Client: What is the target, and where does the binder sit on it?

Consultant: It is a Cytophagales protein annotated as cystathionine beta-lyase, possibly just one domain of it. The binder, a nanobody, sits on a patch of helix and neighbouring loop. All structures and outcomes here are computed, not measured.

Client: Here is the target sequence: MIVVKKVSDIRDLDAGFTVREKVFVEEQRVPADAEYDIYDKTAHHYLATYNGEPVGAARWRKTEKGIKLERFAVLADYRNLQVGSALLQNVLEDVQTTYPEHLIYLHAQLPAVAFYSRHGFIKEGEIFSECAIDHYKMVYKA

And the starting nanobody, our first working design: QVQLVETGGGLVQPGGSLRLSCTASGFNVESYPMTWYRQAPGKQRELVAVILPGGESTNYTDSVRGRFTISRDNTKNMVYLQMNSLKPEDTAVYYCNVISRNSWGQGTQVTVSS

The predicted pose of the binder on its target:
Amino acid sequence: MIVVKKVSDIRDLDAGFTVREKVFVEEQRVPADAEYDIYDKTAHHYLATYNGEPVGAARWRKTEKGIKLERFAVLADYRNLQVGSALLQNVLEDVQTTYPEHLIYLHAQLPAVAFYSRHGFIKEGEIFSECAIDHYKMVYKA
Amino acid sequence: QVQLVETGGGLVQPGGSLRLSCTASGFNVESYPMTWYRQAPGKQRELVAVILPGGESTNYTDSVRGRFTISRDNTKNMVYLQMNSLKPEDTAVYYCNVISRNSWGQGTQVTVSS
Repeated sequence: MIVVKKVSDIRDLDAGFTVREKVFVEEQRVPADAEYDIYDKTAHHYLATYNGEPVGAARWRKTEKGIKLERFAVLADYRNLQVGSALLQNVLEDVQTTYPEHLIYLHAQLPAVAFYSRHGFIKEGEIFSECAIDHYKMVYKA
Repeated sequence: QVQLVETGGGLVQPGGSLRLSCTASGFNVESYPMTWYRQAPGKQRELVAVILPGGESTNYTDSVRGRFTISRDNTKNMVYLQMNSLKPEDTAVYYCNVISRNSWGQGTQVTVSS
């Protein structure tokens, strides 16, 4: 059973940070001072659980360009169980309800481009690098 | 070697105050979310407070919000928990940690009793 919820308490916030630590810092080797930032205070956070276990996390925030989706992470052992789709669909629903006229965008790591494309995102511009990882900017159209 | 040492606990009357300290070595507290947990006898350890990198972004469990303040001193590589308006239900061993790391120090005992 996959449950996605918007984070409203410290326990769920800590659980989401633990997922991000495992995926971005441990697996992808992102430096901690690049992974955890000041926007974590004001961003809107989401937690995915699989049979009650925290396995996915995401956040979004308003920027000068629109609504940026960030920090989508799913634990390696859970990546073929639709957790990422459930996270993204819940985030998109909330963003579209809250900011129906705003551009929704993200910076997708290359292996994730196909996933976001299946969910209505279209690549924009050229490959660029963040934290030594190649990305495309992708914009929500559907 | 990551090491976290908690100090500052003690016996205090209801309504009193204590300040807990956490001395870190083997990493910089500036770069990581730092946390305080507590564990009462026979209960599971619970998260109390978190402070994020890049300033003083903090969050608290509901039972301590407005009474406890987490802070850090990056030059001393220390994290603090200021506890005001203490209640008997705050009695516990308090631990600091770096994010949800699996190893724990000795903790520091806080006892609130009339």

Consultant: Numbering runs sequentially along each chain, not by an antibody scheme. Substitutions are always in the binder.

Client: The first step is p.Tyr32Arg with p.Pro33Met, in CDR1. Tyr32 rests against target Ala32, and Pro33 against target Tyr36. Does this make a weaker binder?

Consultant: Yes, a weaker one is predicted. No reliable pose emerges, so contacts cannot say which substitution is responsible.

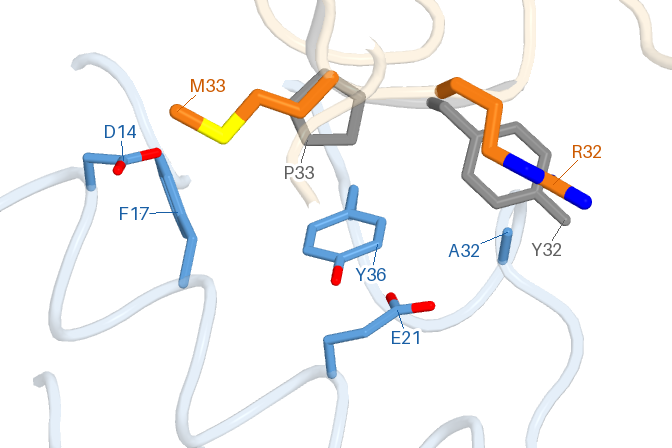
p.Tyr32Arg and p.Pro33Met overlaid on the earlier pose near target Ala32 and Tyr36, with old side chains gray, new ones orange and target residues blue. Here and below, any dashes link polar atoms that lie close in one sampled model; the text follows the consensus of the predictions, so the two can differ.

Client: In CDR2, Pro53 touches target Tyr36; in CDR3, Ser100 hydrogen-bonds to target Asp14. Would p.Pro53Ser with p.Ser100Lys bind better or worse?

Consultant: Worse, by prediction, and again without a dependable pose. Lysine might seem suited to an acidic neighbour, but may be too long here.

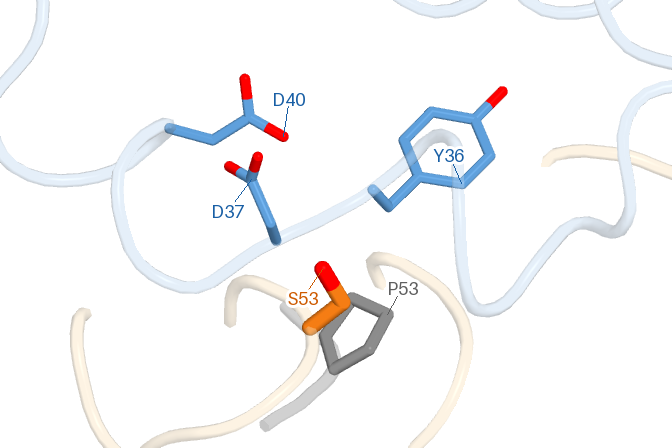
p.Pro53Ser beside target Tyr36, Asp37 and Asp40.

Client: Ser31 only grazes target Asp33 and its neighbours, while Pro53 still meets target Tyr36. Would you expect p.Ser31Lys with p.Pro53Lys to loosen the hold?

Consultant: No, the modelled hold tightens, and this becomes the working design. Lys31 forms a salt bridge with target Asp33. Lys53 hydrogen-bonds to the backbone of target Asp33 and Tyr36 and lies against Tyr36 and Asp37. Binder Arg101 also gains a salt bridge to target Glu21. Positive charge probably suits this acidic surface, though neither lysine can be credited alone.

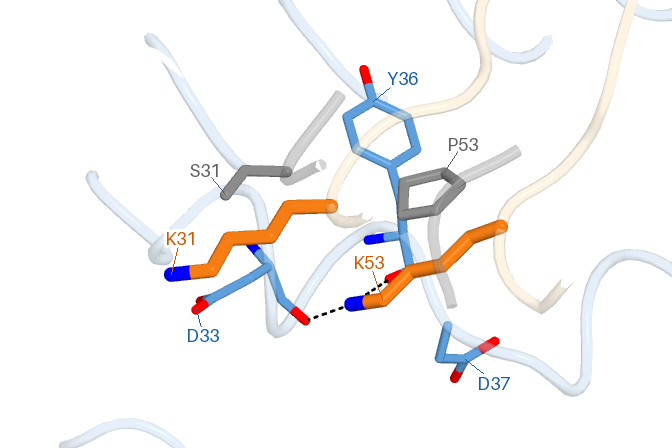
p.Ser31Lys and p.Pro53Lys with target Asp33, Tyr36 and Asp37.

Client: Gly54 brushes target Ile38 and Lys41, and framework Asn59 contacts target Ile10. Can p.Gly54Pro with p.Asn59Ser out-bind the working design?

Consultant: No, it is predicted to fall far short, with no trustworthy pose. Proline may forbid a backbone shape that glycine allows.

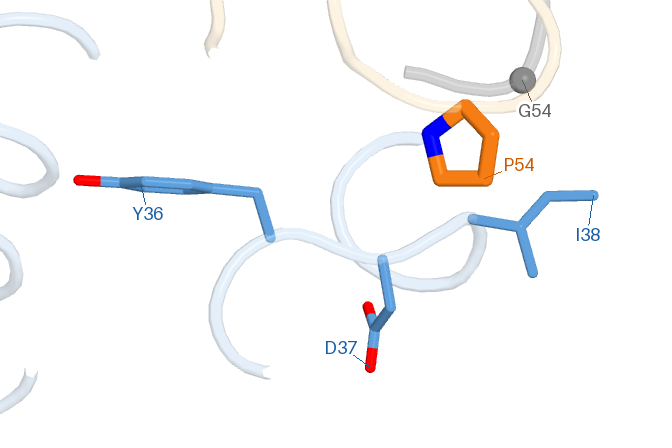
p.Gly54Pro near target Tyr36, Asp37 and Ile38.

Client: Ser57 lies against target Lys41, and Arg101 pairs with target Glu21. Might p.Ser57Leu with p.Arg101Asn weaken binding?

Consultant: Yes, predicted binding is far weaker, and the pose is uncertain. Neutral asparagine cannot make that salt bridge, which may contribute.

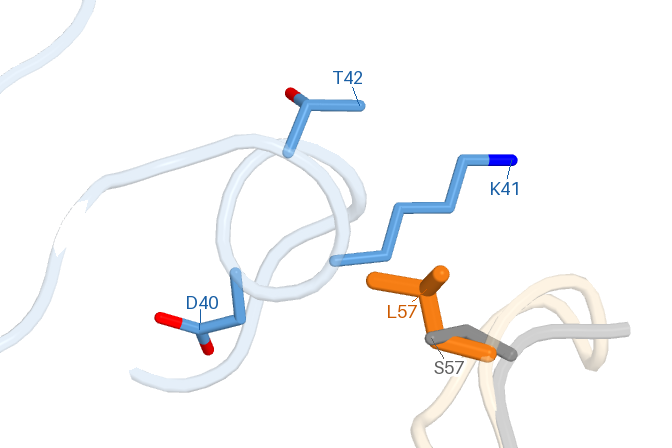
p.Ser57Leu overlaid on the earlier pose, by target Asp40, Lys41 and Thr42.

Client: Lys31 pairs with target Asp33, and Pro33 sits against target Tyr36. Is p.Lys31Ser with p.Pro33Ile better or worse?

Consultant: Far worse in the prediction, with no settled pose. Serine gives up the charge pair, while branched isoleucine may fit poorly.

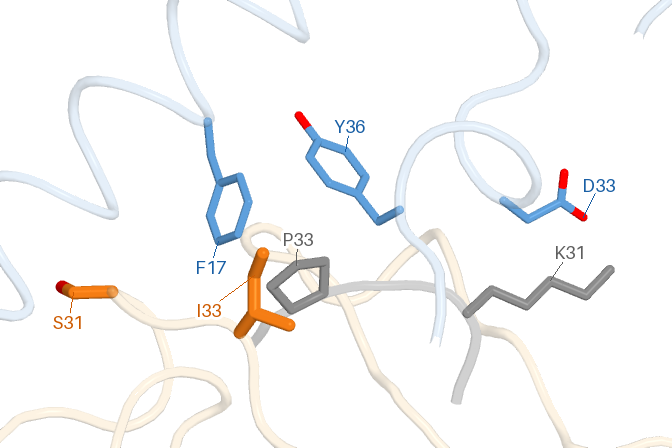
p.Lys31Ser and p.Pro33Ile with target Phe17, Asp33 and Tyr36.

Client: Ser100 now hydrogen-bonds to target Thr18, and Gly54 hardly reaches the target. Would p.Gly54Leu with p.Ser100Leu loosen the hold?

Consultant: Yes, the computed hold loosens greatly, leaving no credible pose. Both add bulk where room may be scarce.

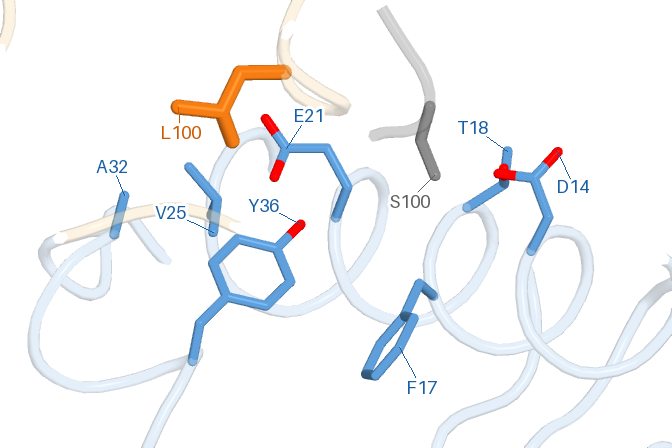
p.Ser100Leu overlaid on the earlier pose, among target Asp14, Phe17, Thr18 and Glu21.

Client: Lys53 bonds to the target's loop and helix backbone at Tyr36 and Asp33, and Gly54 skims target Ile38. Can p.Lys53Thr with p.Gly54Tyr come out ahead?

Consultant: No, it falls far behind in the prediction, and cannot be placed reliably. Threonine presumably lacks lysine's reach, and glycine again gives way to something larger.

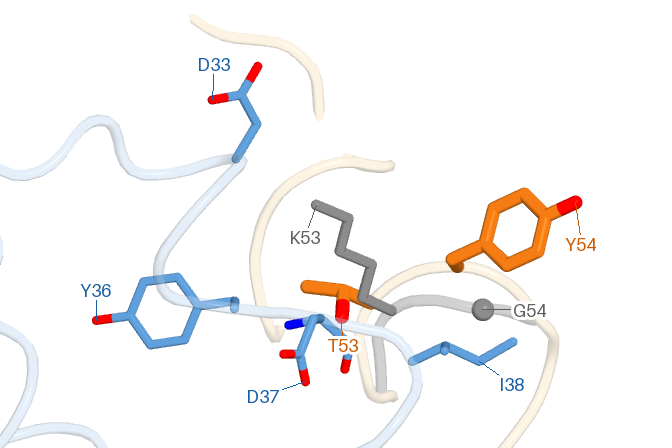
p.Lys53Thr and p.Gly54Tyr by target Asp33, Tyr36, Asp37 and Ile38.

Client: Ser100 holds target Thr18, and Arg101 holds target Glu21. Do p.Ser100Gln and p.Arg101Gly make a weaker binder?

Consultant: Yes, much weaker as modelled, with the pose in doubt. Added length at 100 or lost charge at 101 could account for it.

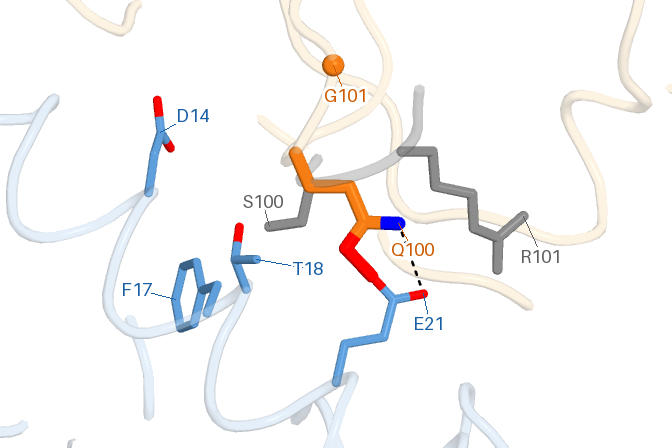
p.Ser100Gln and p.Arg101Gly facing target Asp14, Phe17, Thr18 and Glu21.

Client: Pro33 contacts target Tyr36, and Ser57 target Lys41. Would p.Pro33His with p.Ser57Asp bind better or worse?

Consultant: Far worse is the prediction, and no convincing pose appears. Aspartate could pair with target Lys41, but might instead be repelled by target Asp40 nearby.

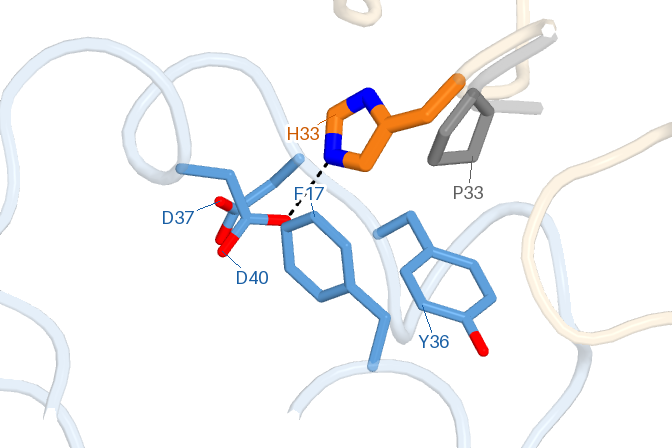
p.Pro33His among target Phe17, Tyr36, Asp37 and Asp40.

Client: Next, p.Pro33His comes with p.Leu52Trp. Pro33 meets target Tyr36, and Leu52 lies on target Phe17 and Lys41. Would you expect a looser hold?

Consultant: No, a far tighter one is predicted, and both carry forward. His33 rests against target Tyr36 and hydrogen-bonds to Asp40 and the Asp37 backbone. Trp52 spans target Leu13, Phe17, Asp40 and Lys41, although a few contacts elsewhere disappear. The broad ring probably covers this partly hydrophobic surface more fully while histidine satisfies its polar edge. Since histidine is tolerated here, p.Ser57Asp looks the likelier culprit in the previous step.

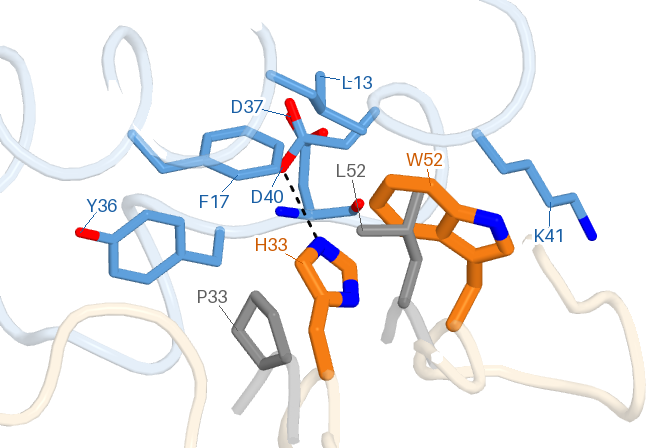
p.Pro33His and p.Leu52Trp with target Leu13, Phe17, Tyr36, Asp37, Asp40 and Lys41.

Client: Tyr32 now leans on target Asp33, while Ser100 touches target Glu21 and hydrogen-bonds to Tyr36 and the Phe17 backbone. Can p.Tyr32Leu with p.Ser100Gly out-bind this design?

Consultant: Yes, by prediction it can, and it becomes the working design. Leu32 nestles against target Ala32 and Asp33, while Gly100 makes little contact. His33 reaches target Phe17, and Arg101 recovers its salt bridge to target Glu21, which had lapsed. Smaller residues may let their neighbours settle better, outweighing the lost hydrogen bonds.

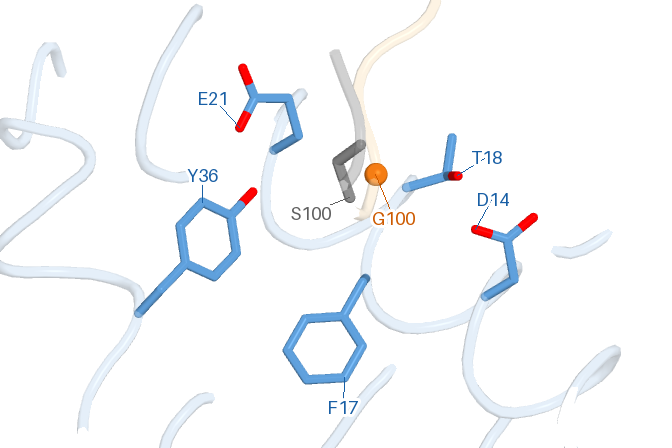
p.Ser100Gly opposite target Asp14, Phe17, Thr18, Glu21 and Tyr36.

Client: Lys53 keeps its backbone bonds to target Asp33 and Tyr36, and Ile99 presses on target Phe17 and Tyr36. Does p.Lys53Tyr with p.Ile99Val weaken binding?

Consultant: Yes, predicted binding drops sharply. Tyr53 touches target Asp37 and Ile38 but loses both hydrogen bonds. Val99 keeps both aromatic partners and adds a backbone hydrogen bond to target Tyr36, so losing lysine seems the likelier cause.

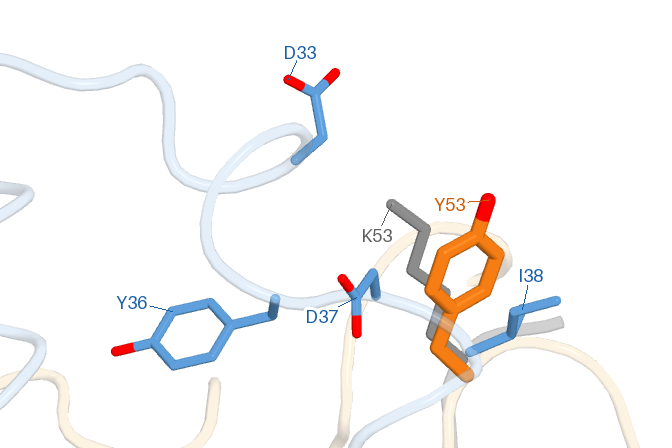
p.Lys53Tyr beside target Asp33, Tyr36, Asp37 and Ile38.

Client: Lys31 now only grazes target Asp33 and Tyr36, and Arg101 pairs with target Glu21. Is p.Lys31Glu with p.Arg101Ile better or worse?

Consultant: Far worse, as computed. Glu31 puts negative charge close to target Asp33, and Ile101 touches target Glu21 without a salt bridge. Both plausibly spoil the charge match.

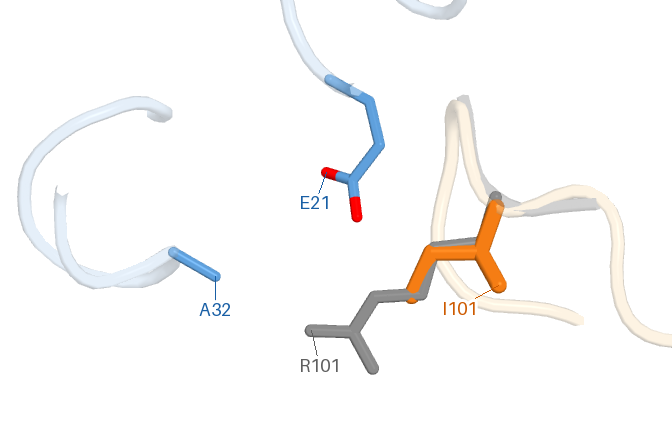
p.Arg101Ile near target Glu21 and Ala32.

Client: Ile99 contacts target Phe17 and Tyr36, while Gly100 scarcely meets the helix. Would p.Ile99Ala with p.Gly100Tyr loosen the hold?

Consultant: Yes, the predicted hold is far looser. Ala99 keeps target Tyr36 but loses Phe17. Tyr100 lies against target Asp14 and Phe17, yet Arg101 loses target Glu21, perhaps because the bulky ring displaces CDR3.

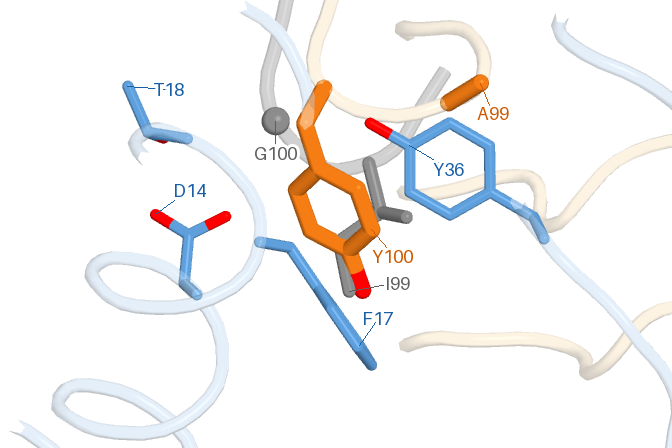
p.Ile99Ala and p.Gly100Tyr with target Asp14, Phe17, Thr18 and Tyr36.

Client: Which design is best overall?

Consultant: The one carrying p.Ser31Lys, p.Tyr32Leu, p.Pro33His, p.Leu52Trp, p.Pro53Lys and p.Ser100Gly. It is predicted to bind far better than the start, with a confidently modelled interface.

Its sequence is: QVQLVETGGGLVQPGGSLRLSCTASGFNVEKLHMTWYRQAPGKQRELVAVIWKGGESTNYTDSVRGRFTISRDNTKNMVYLQMNSLKPEDTAVYYCNVIGRNSWGQGTQVTVSS

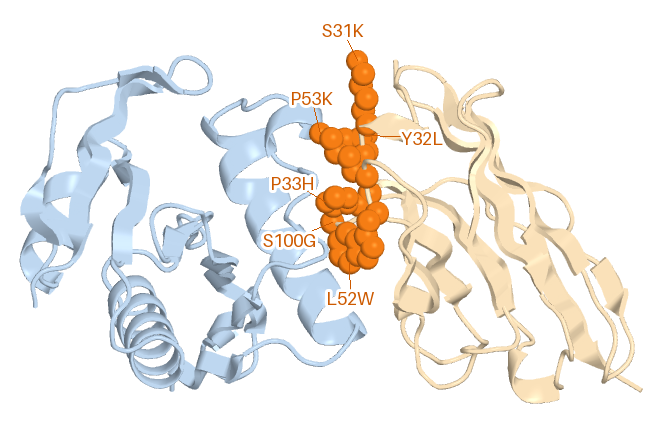
The whole final complex, with the target pale blue, the binder pale orange and side chains that differ from the start as orange spheres.

Client: So what does this target want from a binder?

Consultant: The predictions favor ringed or hydrophobic side chains around target Phe17 and Tyr36: binder Trp52, Ile99 and His33, the last also bonding to target Asp40. Around them, they favor long positive side chains, with Lys53 reaching the target backbone and Arg101 pairing with target Glu21. Binder Leu32 covers target Ala32, while framework Tyr37 and Leu47, never varied, meet target Asp14 and Ile10.

They disfavor acidic residues at binder positions 31 and 57, losing the charge at 53 or 101, shrinking Ile99, and bulk at 54 or 100, where glycine fares best. Because substitutions always come in pairs, each single-position preference remains an inference.